Biochemist: The target is virulence-associated protein VapD from an unclassified Parabacteroides: MHGIYLTFEKSKNASLLKKDICRLLSNNGFKPISDTFYICHDDGLLNIFRVIQSLKENVSFKDYIRDIHAFKMEDFSSFTDIIKE

The starting design is a 94-residue minibinder: NPPAKFVFPTKKGKGKVPLTPVPGNGPEALKAFFDQLEKNGISIDDLLDSIKSLMKTPSQKKFLHELIDEFIEYFEKYEDDEEVIKKLKELKKQ

Structure prediction before any mutation:
């Protein structure tokens, strides 16, 4: 199981760029937890490579993304719905 | 909205080949990935150059070496391609 965490620069196009980034990650097996946090429940090594390479090759994404981190994890749980009950 | 495509650089064109992403990383996903590369004229050497470009730090190398190991296992089990396996092993030594 793998995760991707991103931080973003300020941009007038932030809403569109975040939507396009979400679409790219979702098409590569990453489910959005938020705008900045995505998880792949399967082994996501190939999917991470695809995502990073695609982000690198698009100037708009490259300039918009400040940080991007990938990590391996054994477990994940979101408690957001419990807090927001 | 059409899905955002995976973009792959290649030396043969102006650089970018849009590929349809395949989810997962099992043997079927790896086969689909390599078939897409072949259908779009992306050589194994282009792939290796792309992977190498993502391995600048020791942490990045450790992470991408796991992917290279998955590729080696795939070719050993399903394609039996000694030349590709040798190139993948050599990439890990750099």
């Amino acid at each position: 199981m793998h995760g991707i965490y991103l931080t973003f620069e300020k941009s007038k196009n932030a809403s569109l760029l975040k939507k396009d980034i979400c679409r790219l990650l979702s098409n590569n097996g990453f489910k959005p937890i938020s705008d900045t946090f995505y998880i792949c429940h399967d082994d996501g090594l190939l999917n991470i490579f695809r995502v990073i390479q695609s982000l690198k090759e698009n100037v708009s994404f490259k300039d918009y993304i400040r940080d991007i981190h990938a990590f391996k994890m054994e477990d994940f749980s979101s408690f957001t719905d419990i807090i927001k009950e | 909205n059409p899905p955002a495509k995976f973009v792959f650089p290649t030396k043969k064109g102006k650089g970018k080949v849009p590929l349809t992403p395949v989810p997962g990383n099992g043997p079927e996903a790896l086969k689909a990935f390599f078939d897409q590369l072949e259908k779009n004229g992306i050589s194994i050497d282009d792939l290796l150059d792309s992977i190498k470009s993502l391995m600048k730090t020791p942490s990045q190398k450790k992470f991408l070496h796991e992917l290279i190991d998955e590729f080696i296992e795939y070719f050993e089990k399903y394609e039996d391609d000694e030349e590709v396996i040798k190139k993948l092993k050599e990439l890990k030594k750099q």

Where does it sit?

Structural biologist: Its helices cover the target's hydrophobic L45, L46 and F49, while its strands and loops run past the target's R50, Q53, S54 and E57. All structures and binding effects here are computed predictions, not measurements.

Biochemist: What does F63L/L67M do in the binder's third helix?

Structural biologist: It is predicted to be harmless, but is not kept. L63 holds the target's L45 and I48 while losing H2, A70 and F71. M67 covers the target's L45, L46 and F49, as leucine does.

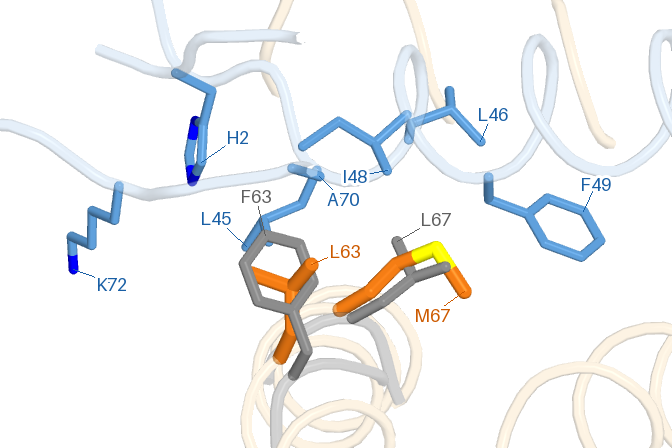
F63L/L67M near target L45, L46, I48 and F49, with old side chains gray, new ones orange and target residues blue. Each close-up shows one of several predicted models, with close polar atoms joined by dashes; the text goes by what most predictions agree on, which may be fewer bonds.

Biochemist: And F63Y/E70Q, in the same helix?

Structural biologist: The score is about level, so the baseline stays. Y63 trades some packing for a hydrogen bond to the target's K72 backbone. Q70 replaces a like-charge encounter with target D43 by a hydrogen bond, but backbone bonds disappear elsewhere.

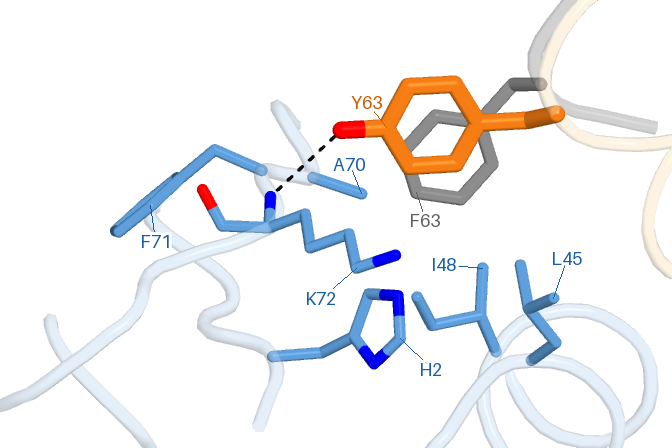
F63Y beside target A70, F71 and K72.

Biochemist: What about P2N/F6V/I51L?

Structural biologist: This mutant is superior by the score and becomes the baseline. In the opening loop, N2 gives up a faint contact with target R23, and V6 keeps target R50 but loses Q53. L51, in the second helix, still meets target F49. The contacts don't explain the gain.

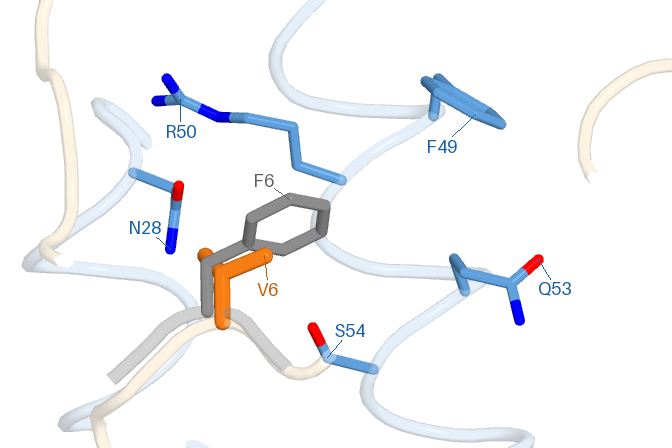
F6V near target R50, Q53 and S54.

Biochemist: How does K5I/P9R compare?

Structural biologist: No real change is predicted, and we leave it. Loop residue I5 only grazes the target. R9, on the first strand, forms a salt bridge with target E57, but binder V7 and K16 lose their hydrogen bonds, perhaps cancelling any benefit.

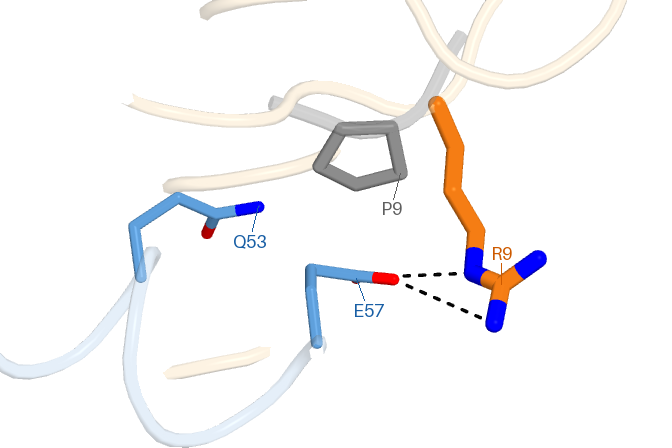
P9R with target Q53 and E57.

Biochemist: What happens with V6H/L51Q?

Structural biologist: It is inferior by the score, although H6 adds a hydrogen bond to target S54. Q51 still touches target F49, and a polar amide may suit that ring less than leucine does, but the two substitutions aren't separated.

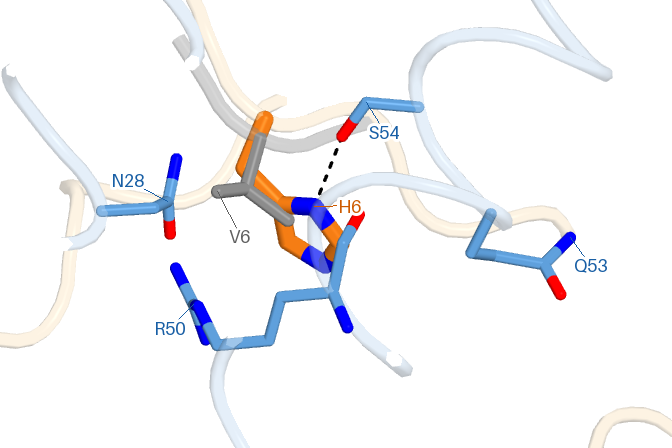
V6H near target R50 and S54.

Biochemist: And L67F alone?

Structural biologist: That is predicted to be very harmful. F67 meets the same target L45, L46 and F49, but the binder's F71 loses target L46. The larger, rigid ring probably crowds this patch.

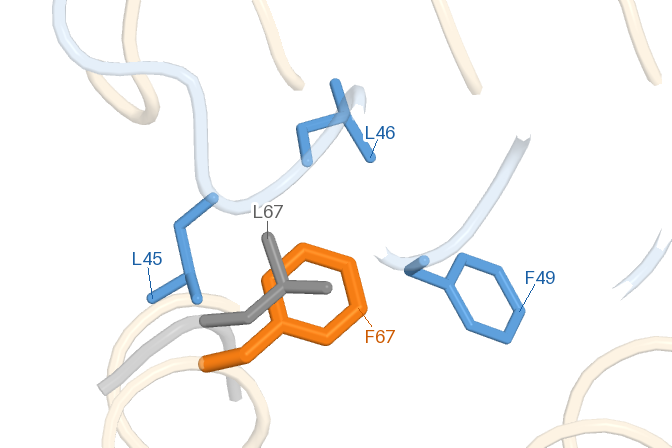
L67F against target L45, L46 and F49.

Biochemist: What of V7P/T20P/V22A?

Structural biologist: By the score, it is far inferior. On the first strand, P7 loses valine's backbone hydrogen bond to target S54 and its packing on E57. In the loop, A22 no longer reaches target R50, and position 20 has no steady contact either way. Blame can't be assigned from this mutant alone.

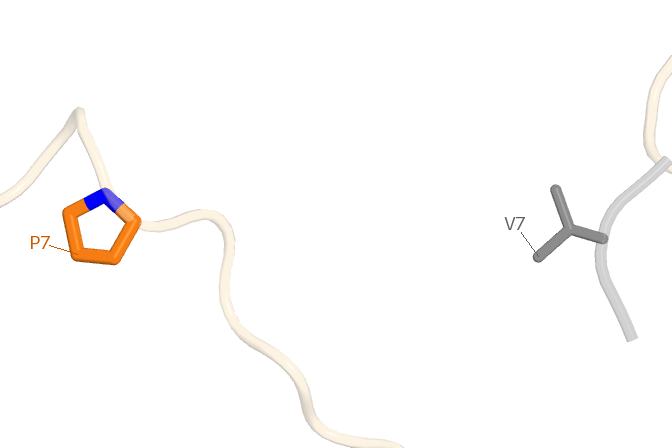
V7P, with the old binder laid onto the new pose and no target residue close enough to draw.

Biochemist: How does K16R/L67M fare?

Structural biologist: The prediction is that it is harmful. Binder K16, on the second strand, packs against target E57, pairs with its charge and hydrogen-bonds to its backbone. Arginine keeps none of this despite its matching charge. M67 retains its contacts, so K16R is the likelier cause, though unproven.

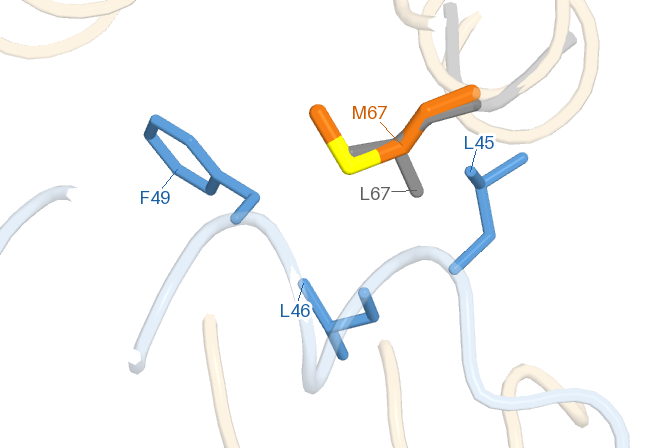
L67M beside target L45, L46 and F49.

Biochemist: Suppose phenylalanine returns, in V6F/E28S?

Structural biologist: It is predicted to be harmless, and the baseline stands. F6 regains target Q53, while position 28, in the first helix, makes no steady contact. Valine at 6 may therefore not account for the earlier gain.

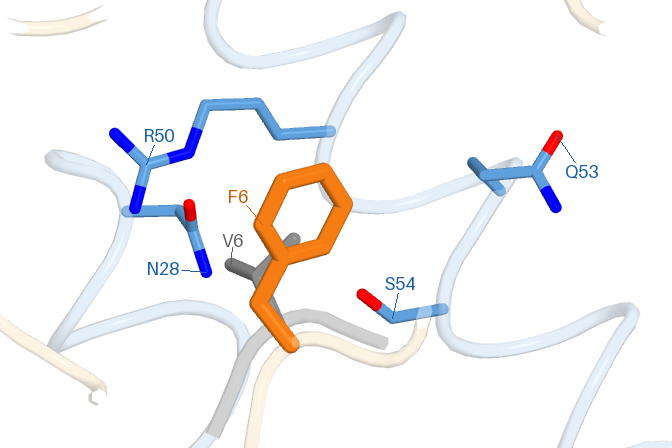
V6F near target R50 and Q53.

Biochemist: What does the loop substitution L19G do?

Structural biologist: The mutant is greatly inferior by the score. L19 has no steady target contact, yet with glycine the pose shifts, and binder V6, V7 and P9 lose contacts with target R50, S54 and Q53, respectively. Leucine presumably braces the binder, where glycine would loosen it.

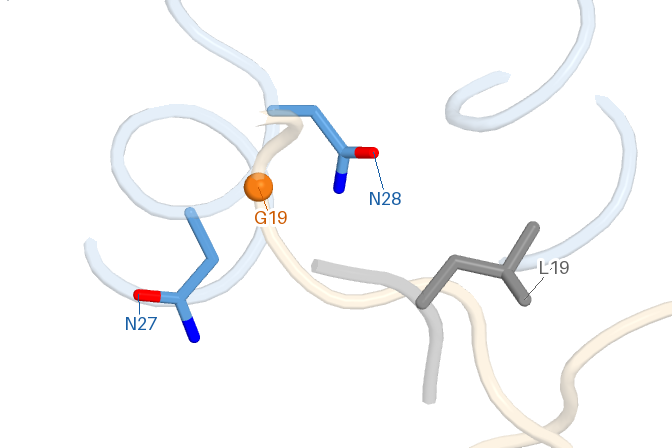
L19G near target N27 and N28, with the old binder laid onto the new pose.

Biochemist: And T20P/N25K, in that loop?

Structural biologist: This pair is predicted to be helpful and is carried forward. P20 gains a backbone hydrogen bond to target R50, perhaps by stiffening the loop. Where N25 rests against target D43, K25 forms a salt bridge with D42, suiting that acidic spot. Either could contribute.

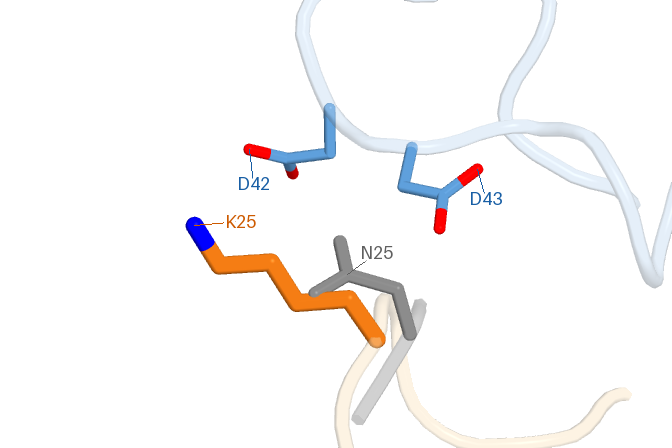
N25K with target D42 and D43.

Biochemist: What about K25E/L30A/F71Y?

Structural biologist: It is far inferior by the score, and no pose is reliable enough to read contacts from. E25 would put negative charge near target D42. Shrinking binder L30 in the first helix, or adding a hydroxyl to binder F71 in the third, could disturb packing around target L46.

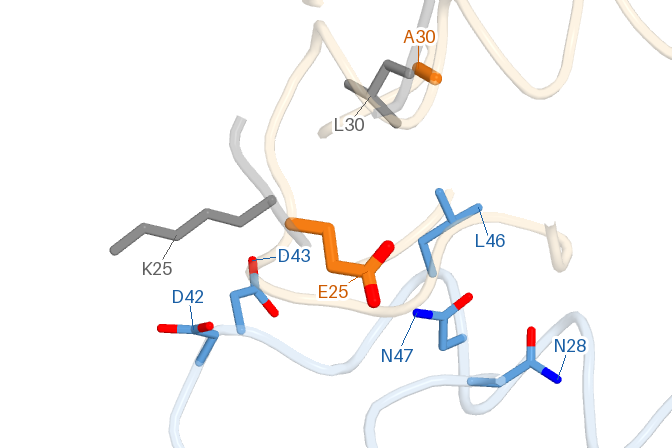
K25E/L30A near target D42, D43 and L46, with the mutant laid onto the earlier design's pose.

Biochemist: And V7P by itself?

Structural biologist: Even alone, it is predicted to be very harmful. Its contacts with target S54 and E57 vanish, and binder P3, A4 and V6 lose contacts too. Proline has no backbone NH and fits strands poorly, which probably unseats this stretch.

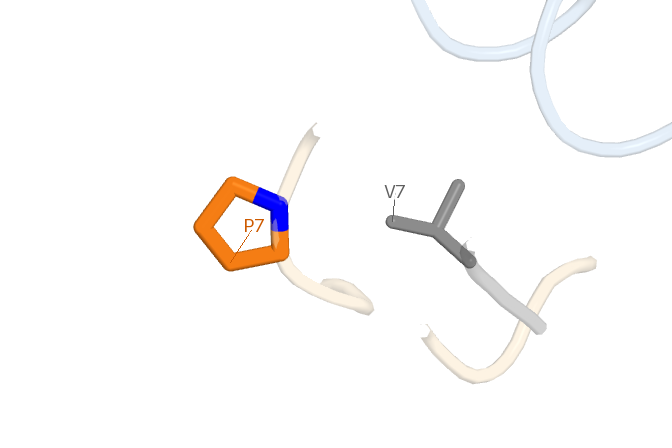
V7P alone, with the old binder laid onto the new pose and no target residue within drawing range.

Biochemist: Does P3Y, in the opening loop, matter?

Structural biologist: It looks neutral by the score and is not adopted. Y3 keeps target D20 but loses F61, so that contact seems dispensable.

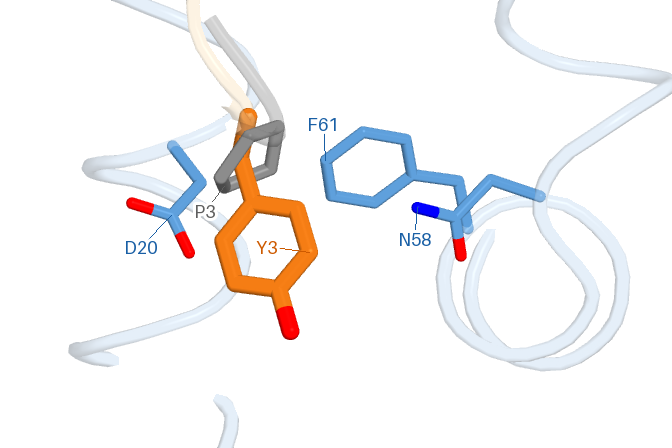
P3Y near target D20 and F61.

Biochemist: How about combining L67M/E70Q?

Structural biologist: Together they are predicted to be strongly harmful, though each appears in an earlier neutral mutant. M67 keeps its hydrophobic partners, and Q70 again hydrogen-bonds to target D43. These contacts leave the drop unexplained.

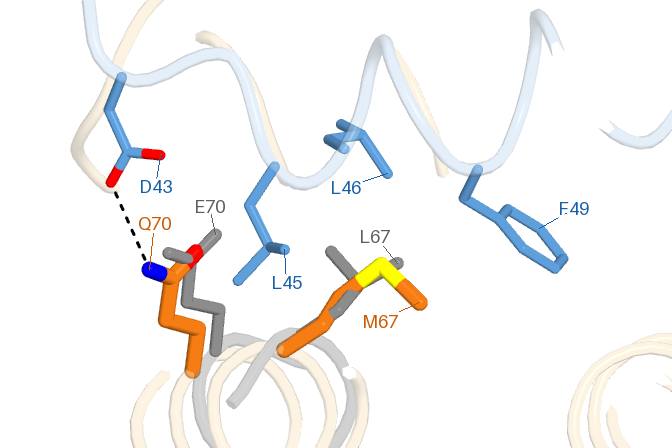
L67M/E70Q beside target D43, L45, L46 and F49.

Biochemist: What do we get from L47F/L54F, in the second helix?

Structural biologist: A mutant much inferior by the score. Both rings still touch target F49, and F54 adds Q53, but binder S50 loses its contact with F49. The extra bulk may spoil a close fit.

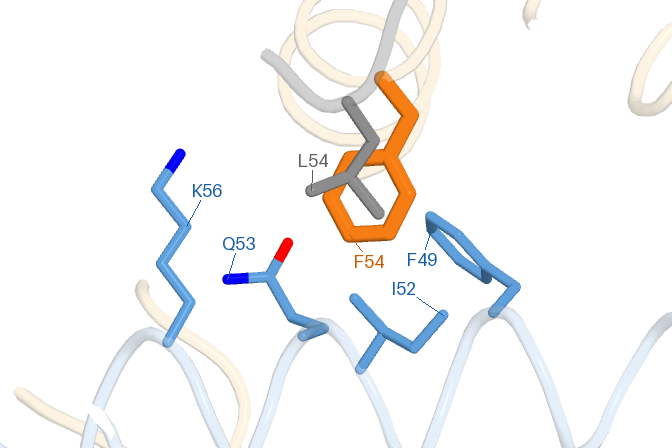
L54F with target F49, I52 and Q53.

Biochemist: And P21I, in the loop after the strands?

Structural biologist: It is predicted to be harmful. Proline only brushes target N27, N28 and R50. Isoleucine packs against N27, but binder A4 loses its backbone hydrogen bond to that residue, possibly through crowding or a looser loop.

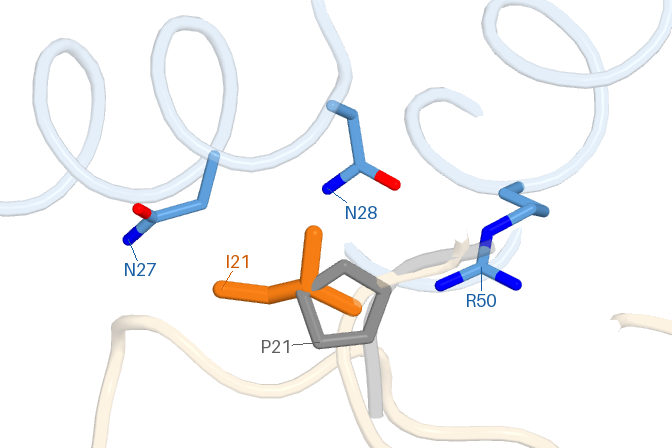
P21I near target N27, N28 and R50.

Biochemist: What about nearby P23K?

Structural biologist: It is superior by the score and becomes the baseline. Neither residue contacts the target steadily, though binder V6 gains packing on target S54. Any effect is probably indirect.

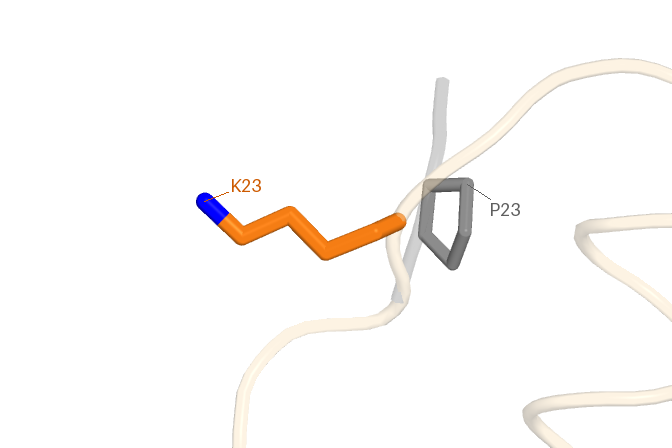
P23K, with no target residue near enough to show.

Biochemist: Which design comes out best?

Structural biologist: The one carrying P2N/F6V/T20P/P23K/N25K/I51L, far superior to the start by the score, with a confidently predicted interface: NNPAKVVFPTKKGKGKVPLPPVKGKGPEALKAFFDQLEKNGISIDDLLDSLKSLMKTPSQKKFLHELIDEFIEYFEKYEDDEEVIKKLKELKKQ

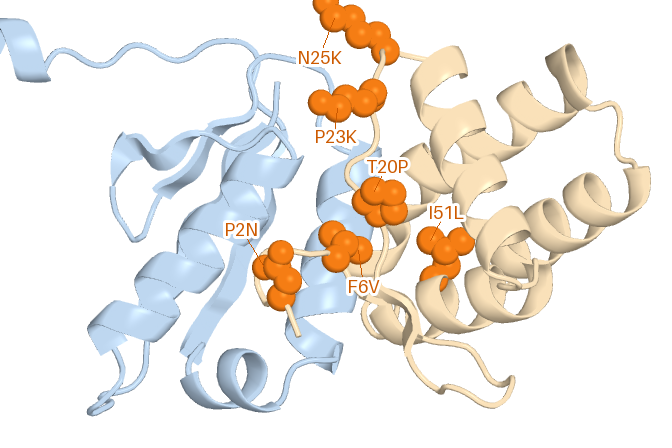
The final complex, with the target pale blue, the binder pale orange and side chains that differ from the start as orange spheres.

Biochemist: So what does this target want?

Structural biologist: The predictions favor closely fitted hydrophobic side chains over its L45, L46 and F49. On the binder, that means leucines at 47, 51, 54 and 67, supported by F8, F33 and F71, with some latitude at 63. They also favor backbone hydrogen bonds from binder A4, V7 and P20 to target N27, S54 and R50, respectively, and lysine at 16 beside target E57. Keep binder L19 and P21, which seem to shape the loop, and lysine at 23. Lysine at 25 suits the target's acidic loop, although its salt bridge is not evident in the final model.

Avoid proline at 7, glycine at 19 and phenylalanine at 67. Be wary of bulk at 47 and 54, polarity at 51, negative charge at 25 and L67M/E70Q together. An added contact does not by itself improve predicted binding.